# Fitting an antibody to a KaiB domain-containing protein

This site poses a mixed chemical problem: greasy side chains lie among charged ones and the polar backbone of a strand and a loop. A binder must cover the hydrocarbon while offering partners to the polar groups it takes away from water.

The target, a bacterial KaiB domain-containing protein: MFQLRLYVAGQTQRSRDAMRDLSALLEATMAGRYSLVIVDVLKEPEQAREYDVFATPTLVKSNPPPVRKVVGNFRDPERVLAGLGMRP

The starting antibody Fv: VH: QVQLVQSGAEVKKPGSSVKVSCKASGGTFSNFAISWVRQAPGQGLEWMGGILPIDGTTNYAQKFQGRVTITADESTSTAYMELSSLRSEDTAVYYCARDLMIPISGFPLLTDALDIWGQGTTVTVSS VL: QSALTQPASVSASPGQSITISCTGTSSNIEDYDSVSWYQQHPGKAPKLLIFDVSKRASGVSHRFSGSKSGNTASLTISGLQAEDEADYYCASYDDNDEFVFGTGTKVTVL

Structure prediction before any mutation:
């Protein structure tokens, strides 16, 4: 079970686009094998400090170890999976 | 089924204001985003701004910043658009429309598409 | 505020396929997957056809399909029918979180 956290800054187009692309990727590649928590750093800024998140959108894989981060956008599935340390 | 019903046609003088209402039925109003779009005679669609009724957050097109005010009243499931300092070029049909929402891991997310539209309100500005 | 560019008109005979282009920039079309398409018959409110570039809205015929390549989104209408004669608009949010419509395309069925 992969534990994932997506950090976004409110309802901006960039945040919404990241959520759409990430959801499509996760369902295509690991349906039923992940949990996703969405953190809005404008409402909960202290949660960004736990993983040193200083840009949004940022995807964090908190489990299994090691902790990995992907920053920016999630349009390219291979880039995202490689960034999380996961082989296609 | 969600429906959006708008207030009736208005005739206004230059320099005045108009306030158009948009009443939602058949759904939970706080789960919508409402946009306002206008269309001058023979012209295309022009987005004016929108509101998230759940927290009152507004977003206005730069062209209308300072002249448009969008509000929502959850108790009546009604959104409002007020346009001030009217000019003849503000003559148009004004539509309200709902932003489509799709859950992502249980989080309701706006899809940035307008899936349900009101019938339109004709506003005529003439002296 | 920049409009997305569409051809002013497209025409074809019943049964043919047409494609309507919607050209923007990296700040609205290329970098984001939020393009939507609307059909508007004379005197009527617009109707959503396509969202998220290629997803059909509920109840929309499979004859409508959407795609994107680079800075250009496309709406394809296959098996053209008389009722498809209407105005068509693309739309997208830009980097400034403004919702921008295309210039509109009149489809004529010959």
């Amino acid at each position: 079970m992969f534990q994932l956290r997506l950090y976004v800054a409110g309802q901006t187009q960039r945040s919404r686009d990241a959520m759409r692309d990430l959801s499509a990727l996760l369902e295509a590649t690991m349906a039923g094998r992940y949990s996703l928590v969405i953190v809005d750093v404008l409402k909960e800024p202290e949660q960004a400090r736990e993983y040193d998140v200083f840009a949004t959108p940022t995807l964090v894989k908190s489990n299994p170890p090691p902790v990995r981060k992907v920053v920016g956008n999630f349009r390219d599935p291979e880039r995202v999976l490689a960034g999380l340390g996961m082989r296609p | 089924q969600v429906q959006l019903v708008q207030s009736g046609a208005e005739v206004k003088k230059p320099g005045s204001s108009v306030k158009v209402s948009c009443k939602a039925s058949g759904g939970t109003f706080s789960n919508f985003a409402i946009s306002w779009v206008r269309q001058a005679p023979g012209q295309g669609l022009e987005w004016m701004g929108g509101i998230l009724p759940i927290d009152g957050t507004t977003n206005y097109a730069q062209k209308f910043q300072g002249r448009v005010t969008i509000t929502a009243d959850e108790s009546t499931s009604t959104a409002y658009m007020e346009l001030s300092s009217l000019r003849s070029e503000d003559t148009a049909v004004y539509y309200c429309a709902r932003d489509l929402m799709i859950p992502i891991s249980g989080f309701p997310l706006l899809t940035d598409a307008l899936d349900i539209w009101g019938q339109g309100t004709t506003v005529t500005v003439s002296s | 505020q920049s409009a997305l560019t569409q051809p002013a008109s497209v025409s074809a005979s019943p049964g043919q396929s047409i494609t309507i282009s919607c050209t923007g920039t990296s700040s609205n079309i290329e970098d984001y997957d939020s393009v939507s398409w609307y059909q508007q018959h004379p005197g009527k409110a617009p109707k959503l056809l396509i969202f998220d570039v290629s997803k059909r809205a509920s109840g929309v015929s499979h004859r409508f399909s959407g795609s994107k390549s680079g800075n250009t989104a496309s709406l394809t209408i296959s098996g053209l029918q008389a009722e498809d004669e209407a105005d068509y608009y693309c739309a997208s949010y830009d980097d400034n979180d403004e919702f921008v419509f295309g210039t509109g395309t009149k489809v004529t069925v010959l």

Numbering runs sequentially along each chain rather than by an antibody scheme. All structures and binding outcomes here are computed, not measured. Each design is compared with the parent sequence, the best so far.

## Design 1: heavy F107Y

Once heavy F107Y is made, the binder is predicted to grip more tightly than the starting antibody. In CDR-H3, phenylalanine rests against target M19 and I38. Tyrosine keeps both contacts and hydrogen-bonds to target D40, so its ring and hydroxyl appear to suit a greasy patch with an acidic edge. This becomes the parent sequence.

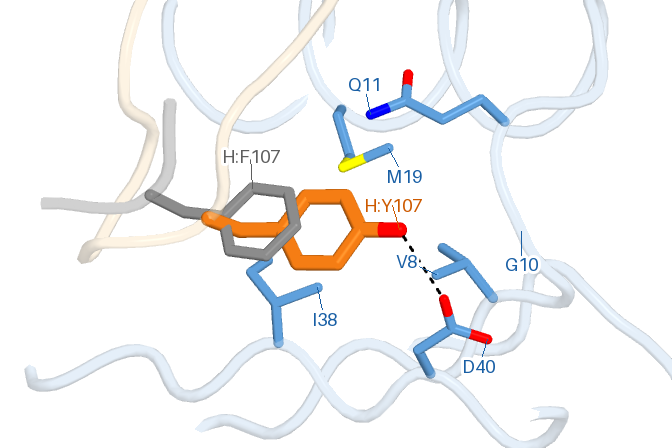
Heavy F107Y near target M19, I38 and D40, with the old side chain gray, the new one orange and target residues blue. Each close-up shows one of several predicted models, with close polar atoms joined by dashes; some don't hold up in repeat predictions, and the text doesn't count them.

## Design 2: heavy T111V

With heavy T111V, predicted grip stays about the same. Threonine and the similarly shaped valine both just graze target R20, suggesting that this CDR-H3 hydroxyl contributes little. The parent sequence stays.

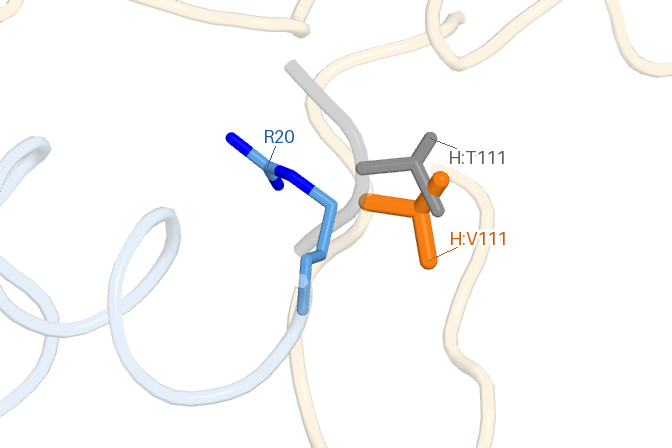
Heavy T111V beside target R20.

## Design 3: heavy Y107R, light D33E

The heavy Y107R, light D33E variant's predicted grip is far looser. No reliable complex emerges. Arginine may cover target M19 and I38 poorly, but the longer acid in CDR-L1, near target D17 and D21, could also contribute. Neither mutation is kept.

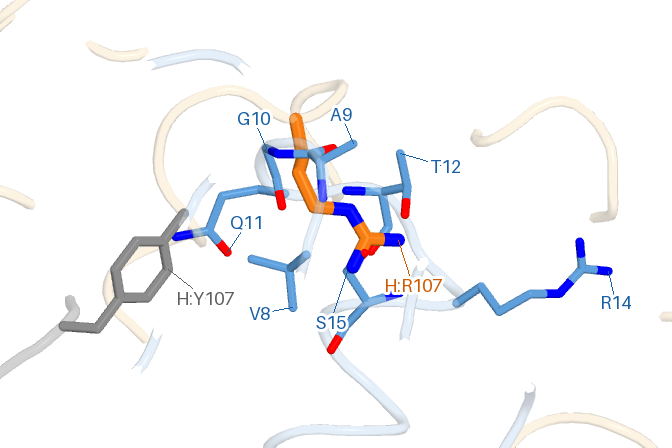
Heavy Y107R overlaid on the parent pose, near target V8, G10 and Q11.

## Design 4: heavy I104A, heavy L109Y

Once heavy I104A and L109Y are made, expected binding is much weaker, and the binder's placement is uncertain. In the parent, these CDR-H3 residues meet a target helix, isoleucine at S23 and leucine at R16 and M19. Shrinking one or enlarging the other may spoil the fit. Both mutations are dropped.

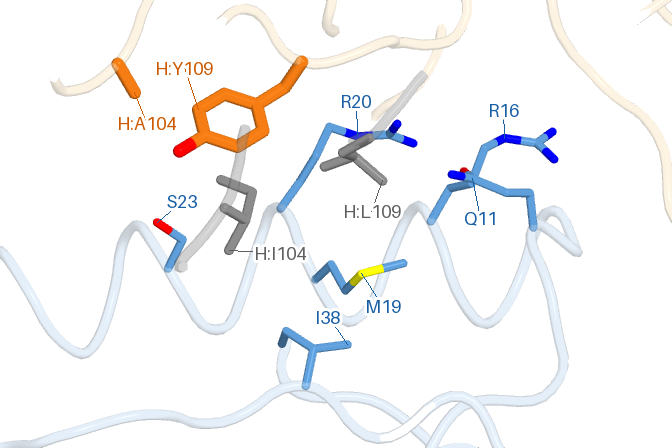
Heavy I104A and L109Y overlaid on the parent pose, near target R16, M19 and S23.

## Design 5: heavy S105D

With heavy S105D, the modelled grip is far worse. This CDR-H3 serine hydrogen-bonds to the strand backbone at target L36, whereas aspartate hardly reaches that residue. Heavy L110 also loses target Q11. A small, neutral hydroxyl apparently suits this spot better than a carboxylate, and serine stays.

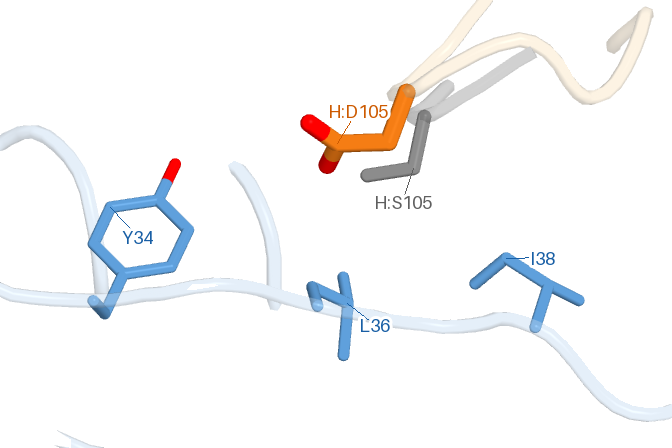
Heavy S105D beside target Y34, L36 and I38.

## Design 6: heavy S105T, light S34G

The heavy S105T, light S34G variant's computed grip is much looser, with no dependable pose. Threonine keeps a hydroxyl but might crowd target L36; glycine might loosen CDR-L1, where serine skims target R20. The effects cannot be separated, and neither mutation survives.

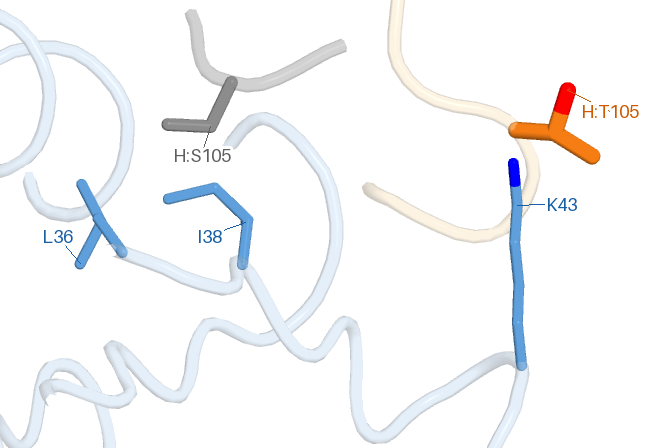
Heavy S105T overlaid on the parent pose, near target L36 and I38.

## Design 7: heavy I104L, heavy L110N

Once heavy I104L and L110N are made, predicted binding is far weaker, and no clear pose appears. The first reshapes the side chain against target S23. The second makes polar a CDR-H3 residue that lies against target Q11 and bonds to it through the backbone. Either could disturb the loop, and both are discarded.

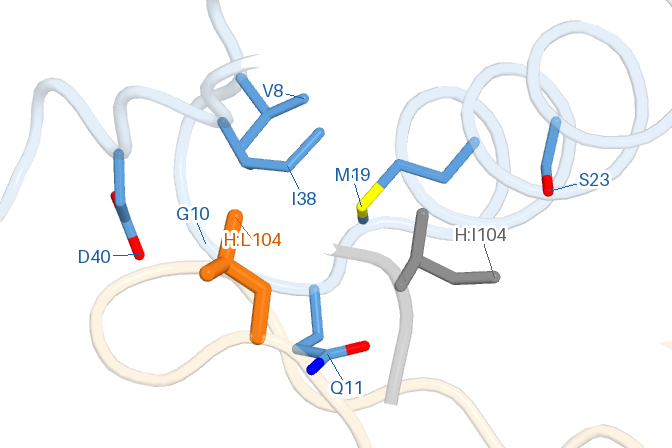
Heavy I104L overlaid on the parent pose, near target M19, S23 and I38.

## Design 8: heavy S105K, light Y32L

With heavy S105K and light Y32L, the binder is predicted to grip worse. Lysine trades the bond to target L36 for a salt bridge with target E27 and contacts with target Y34. In CDR-L1, leucine keeps target Q13 but loses D17, while heavy Y107 no longer presses against target D40. The gains apparently fail to cover the losses, so the parent stays.

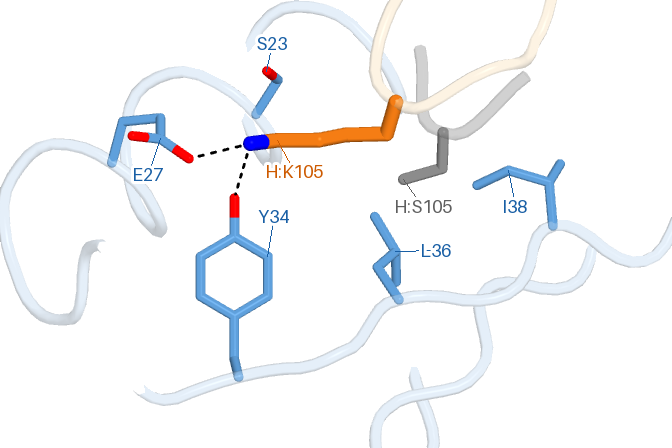
Heavy S105K near target E27, Y34 and L36.

## Design 9: light D33E, light S34L

The light D33E, S34L variant's expected grip is essentially unchanged. Glutamate gives up a backbone hydrogen bond to target D17 but also a close approach to the like-charged D21. Leucine settles against target Q13 and R20, while salt bridges to target R16 and R20 disappear elsewhere. These effects may cancel, and neither mutation is retained. Tolerance of light D33E here casts suspicion on heavy Y107R in design 3.

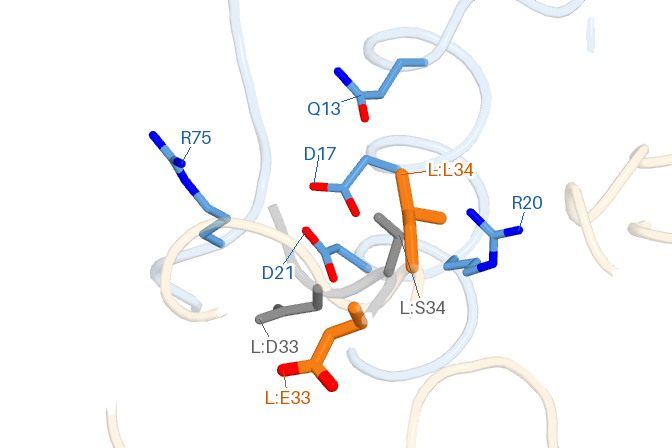
Light D33E and S34L near target Q13, D17, R20 and D21.

## Design 10: heavy Y107N, heavy L109I

Once heavy Y107N and L109I are made, predicted grip falls sharply, and the complex cannot be placed reliably. Both parent residues cover target M19. Asparagine removes the aromatic ring and isoleucine branches nearer the backbone, so either might leave gaps. The parent stays.

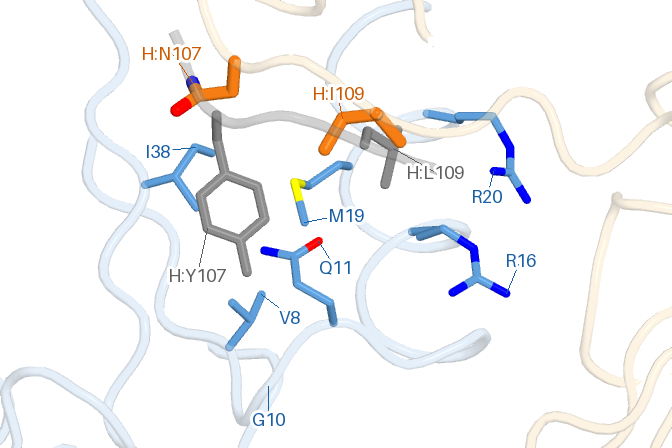
Heavy Y107N and L109I near target R16, M19 and I38.

## Design 11: light Y32Q

With light Y32Q, the modelled grip is about the same. Tyrosine lies against target Q13 and D17, whereas glutamine only brushes them. The ring seems dispensable, though a new hydrogen bond from heavy D112 to target Q13 may compensate. The mutation is not kept.

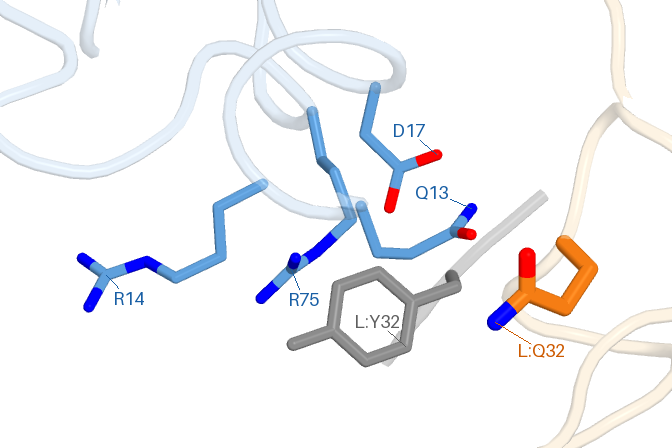
Light Y32Q beside target Q13 and D17.

## Design 12: heavy P108S, heavy D112F

The heavy P108S, D112F variant's predicted grip is looser. Serine preserves proline's backbone hydrogen bond to target Q11. Phenylalanine lies against target T12, Q13 and R16 but forfeits aspartate's salt bridges with R16 and R20. Lost charge pairing is a plausible cause, though removing proline may also relax CDR-H3. Both mutations are dropped.

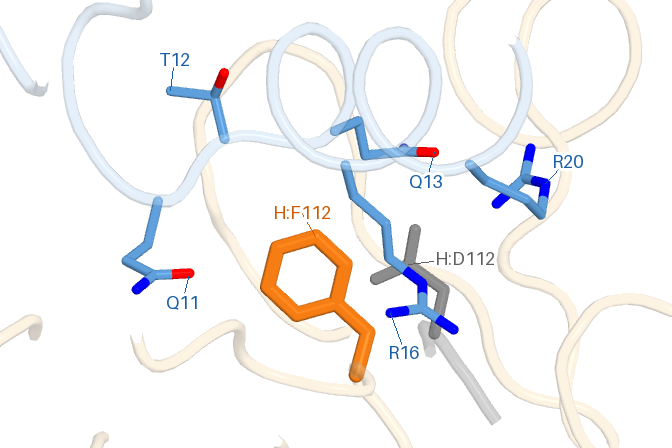
Heavy D112F near target T12, Q13, R16 and R20.

## Design 13: heavy L52Q, light Y32R

Once heavy L52Q and light Y32R are made, the binder is expected to grip more tightly. In CDR-H2, glutamine just reaches target Q11, where leucine has no lasting contact. Arginine replaces tyrosine's packing with a salt bridge to target D17. Both offer polar partners to polar residues, and neither can be credited alone. The pair enters the parent sequence.

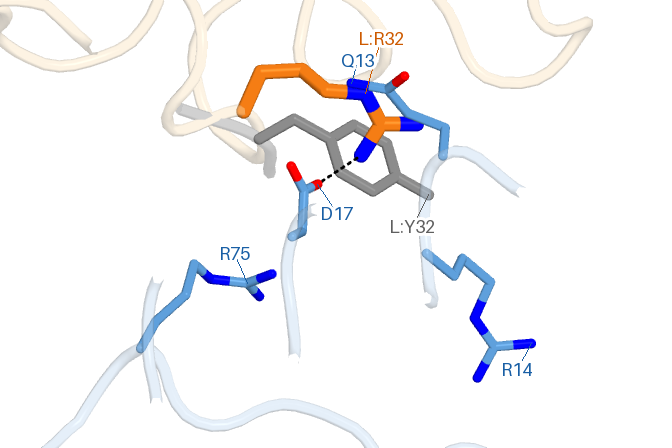
Light Y32R beside target Q13 and D17.

## Design 14: heavy N31D, light D97R

With heavy N31D and light D97R, predicted grip improves. In CDR-H1, aspartate forms a salt bridge with target K43 that asparagine lacks, and heavy I54 also meets that lysine. In CDR-L3, arginine abandons aspartate's bridge to target R16 and finds no steady partner. Heavy T111 and D112 lose their bonds to target R20. Engaging K43 may outweigh these losses, but neither mutation is tested alone. Both carry forward.

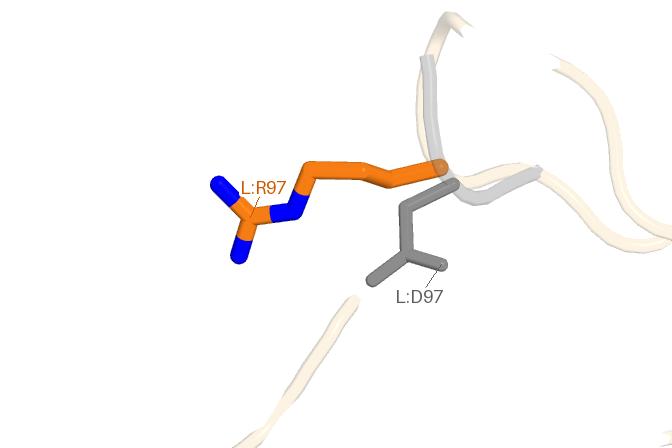
Light D97R, with the old binder overlaid on the new pose and no target residue close enough to draw.

## Design 15: heavy F32R, heavy S105F

The heavy F32R, S105F variant's computed grip is looser. Position 32, in CDR-H1, makes no persistent target contact either way. The new phenylalanine spreads over target S23, Y34, L36 and I38 but loses serine's bond to the L36 backbone. Contacts with target K43 vanish, as does the bond heavy Q52 now makes to the target Q11 backbone. Extra packing seems a poor exchange, and the parent stays.

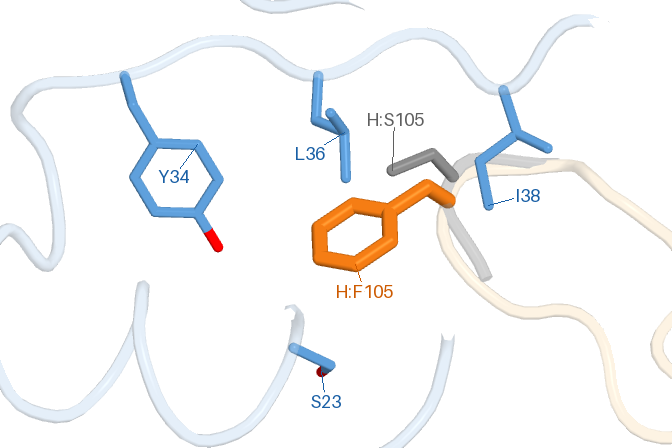
Heavy S105F near target S23, Y34, L36 and I38.

## Design 16: heavy D31Y, heavy Q52L

Once heavy D31Y and Q52L are made, expected binding is far weaker. Tyrosine touches and hydrogen-bonds to target K43 but cannot pair with its charge. Leucine rests against target Q11 without glutamine's bond to the backbone, and heavy L110 loses target R16. Proximity apparently cannot replace these polar matches. Neither mutation is kept.

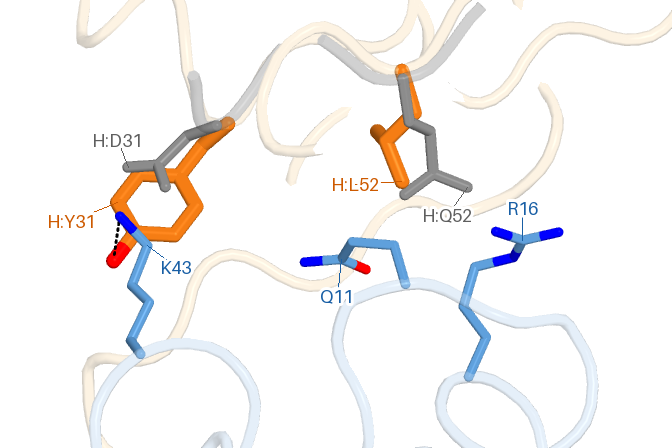
Heavy D31Y and Q52L near target Q11, R16 and K43.

## Design 17: heavy I104L, heavy L110E

With heavy I104L and L110E, predicted grip is much worse, and no trustworthy pose results. The parent's isoleucine now contacts target I38, and its leucine covers target Q11 and R16. Glutamate may fit poorly despite the nearby arginine, but I104L, shared with design 7, could explain both outcomes. The parent stays.

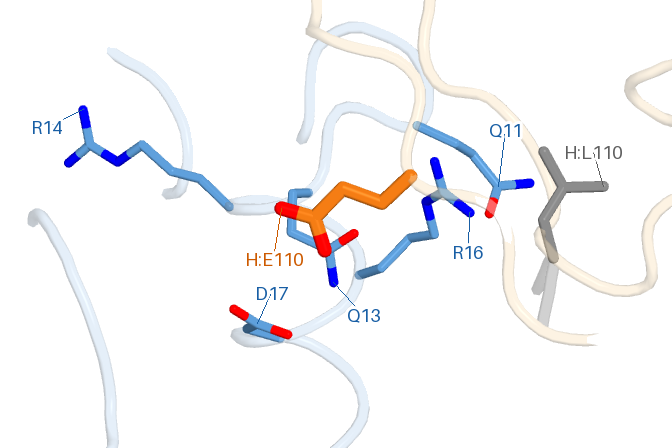
Heavy L110E overlaid on the parent pose, near target Q11 and R16.

## Design 18: heavy Q52I, heavy Y107F

The heavy Q52I, Y107F variant's modelled grip is far looser. Phenylalanine preserves the ring's packing, but the hydrogen bonds to target D40 and the Q11 backbone both disappear, along with the target K43 contacts. This agrees with the hydroxyl's benefit in design 1, although isoleucine may share the blame. Both mutations are dropped.

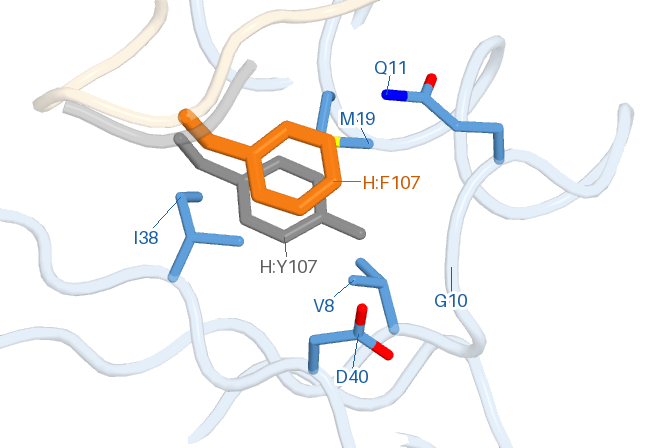
Heavy Y107F near target Q11, M19, I38 and D40.

## What this target asks of a binder

Design 14 is the best overall, predicted with a confident interface to bind far better than the start. It carries heavy N31D, L52Q and F107Y, and light Y32R and D97R.

Its sequence: VH: QVQLVQSGAEVKKPGSSVKVSCKASGGTFSDFAISWVRQAPGQGLEWMGGIQPIDGTTNYAQKFQGRVTITADESTSTAYMELSSLRSEDTAVYYCARDLMIPISGYPLLTDALDIWGQGTTVTVSS VL: QSALTQPASVSASPGQSITISCTGTSSNIEDRDSVSWYQQHPGKAPKLLIFDVSKRASGVSHRFSGSKSGNTASLTISGLQAEDEADYYCASYDDNREFVFGTGTKVTVL

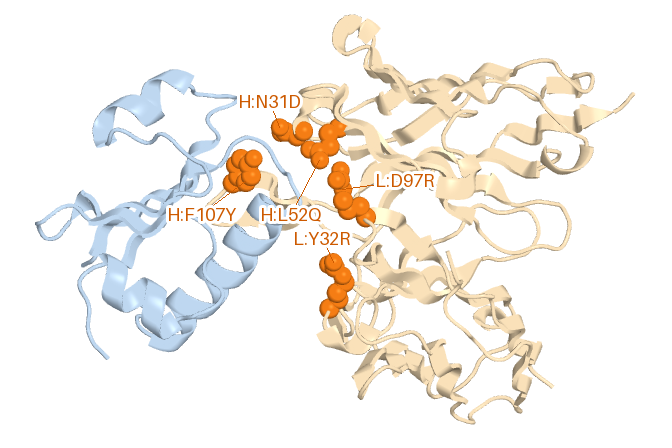
The final complex, with the target pale blue, the binder pale orange and mutated side chains as orange spheres.

The predictions favor an interface carried by the heavy chain, chiefly CDR-H3. Heavy Y107 has the clearest support, with a ring for target M19 and I38 and a hydroxyl for D40. Aliphatic heavy I104, L109 and L110 cover target I38, M19, R16 and Q11, though they are only ever mutated in pairs with other residues.

Around that core, the models favor specific polar partners: a small hydroxyl at heavy 105 for the target L36 backbone, an amide at heavy 52 for the Q11 backbone, and acids at heavy 31 and 112 for target K43 and R16. Heavy P108 and L110 also bond to target Q11 through their backbones.

Heavy 111 and light 32 appear more tolerant, and the final light chain makes no steady contact. The predictions argue against reshaping the CDR-H3 core, adding charge or bulk at heavy 105, and trading matched polar bonds for extra packing.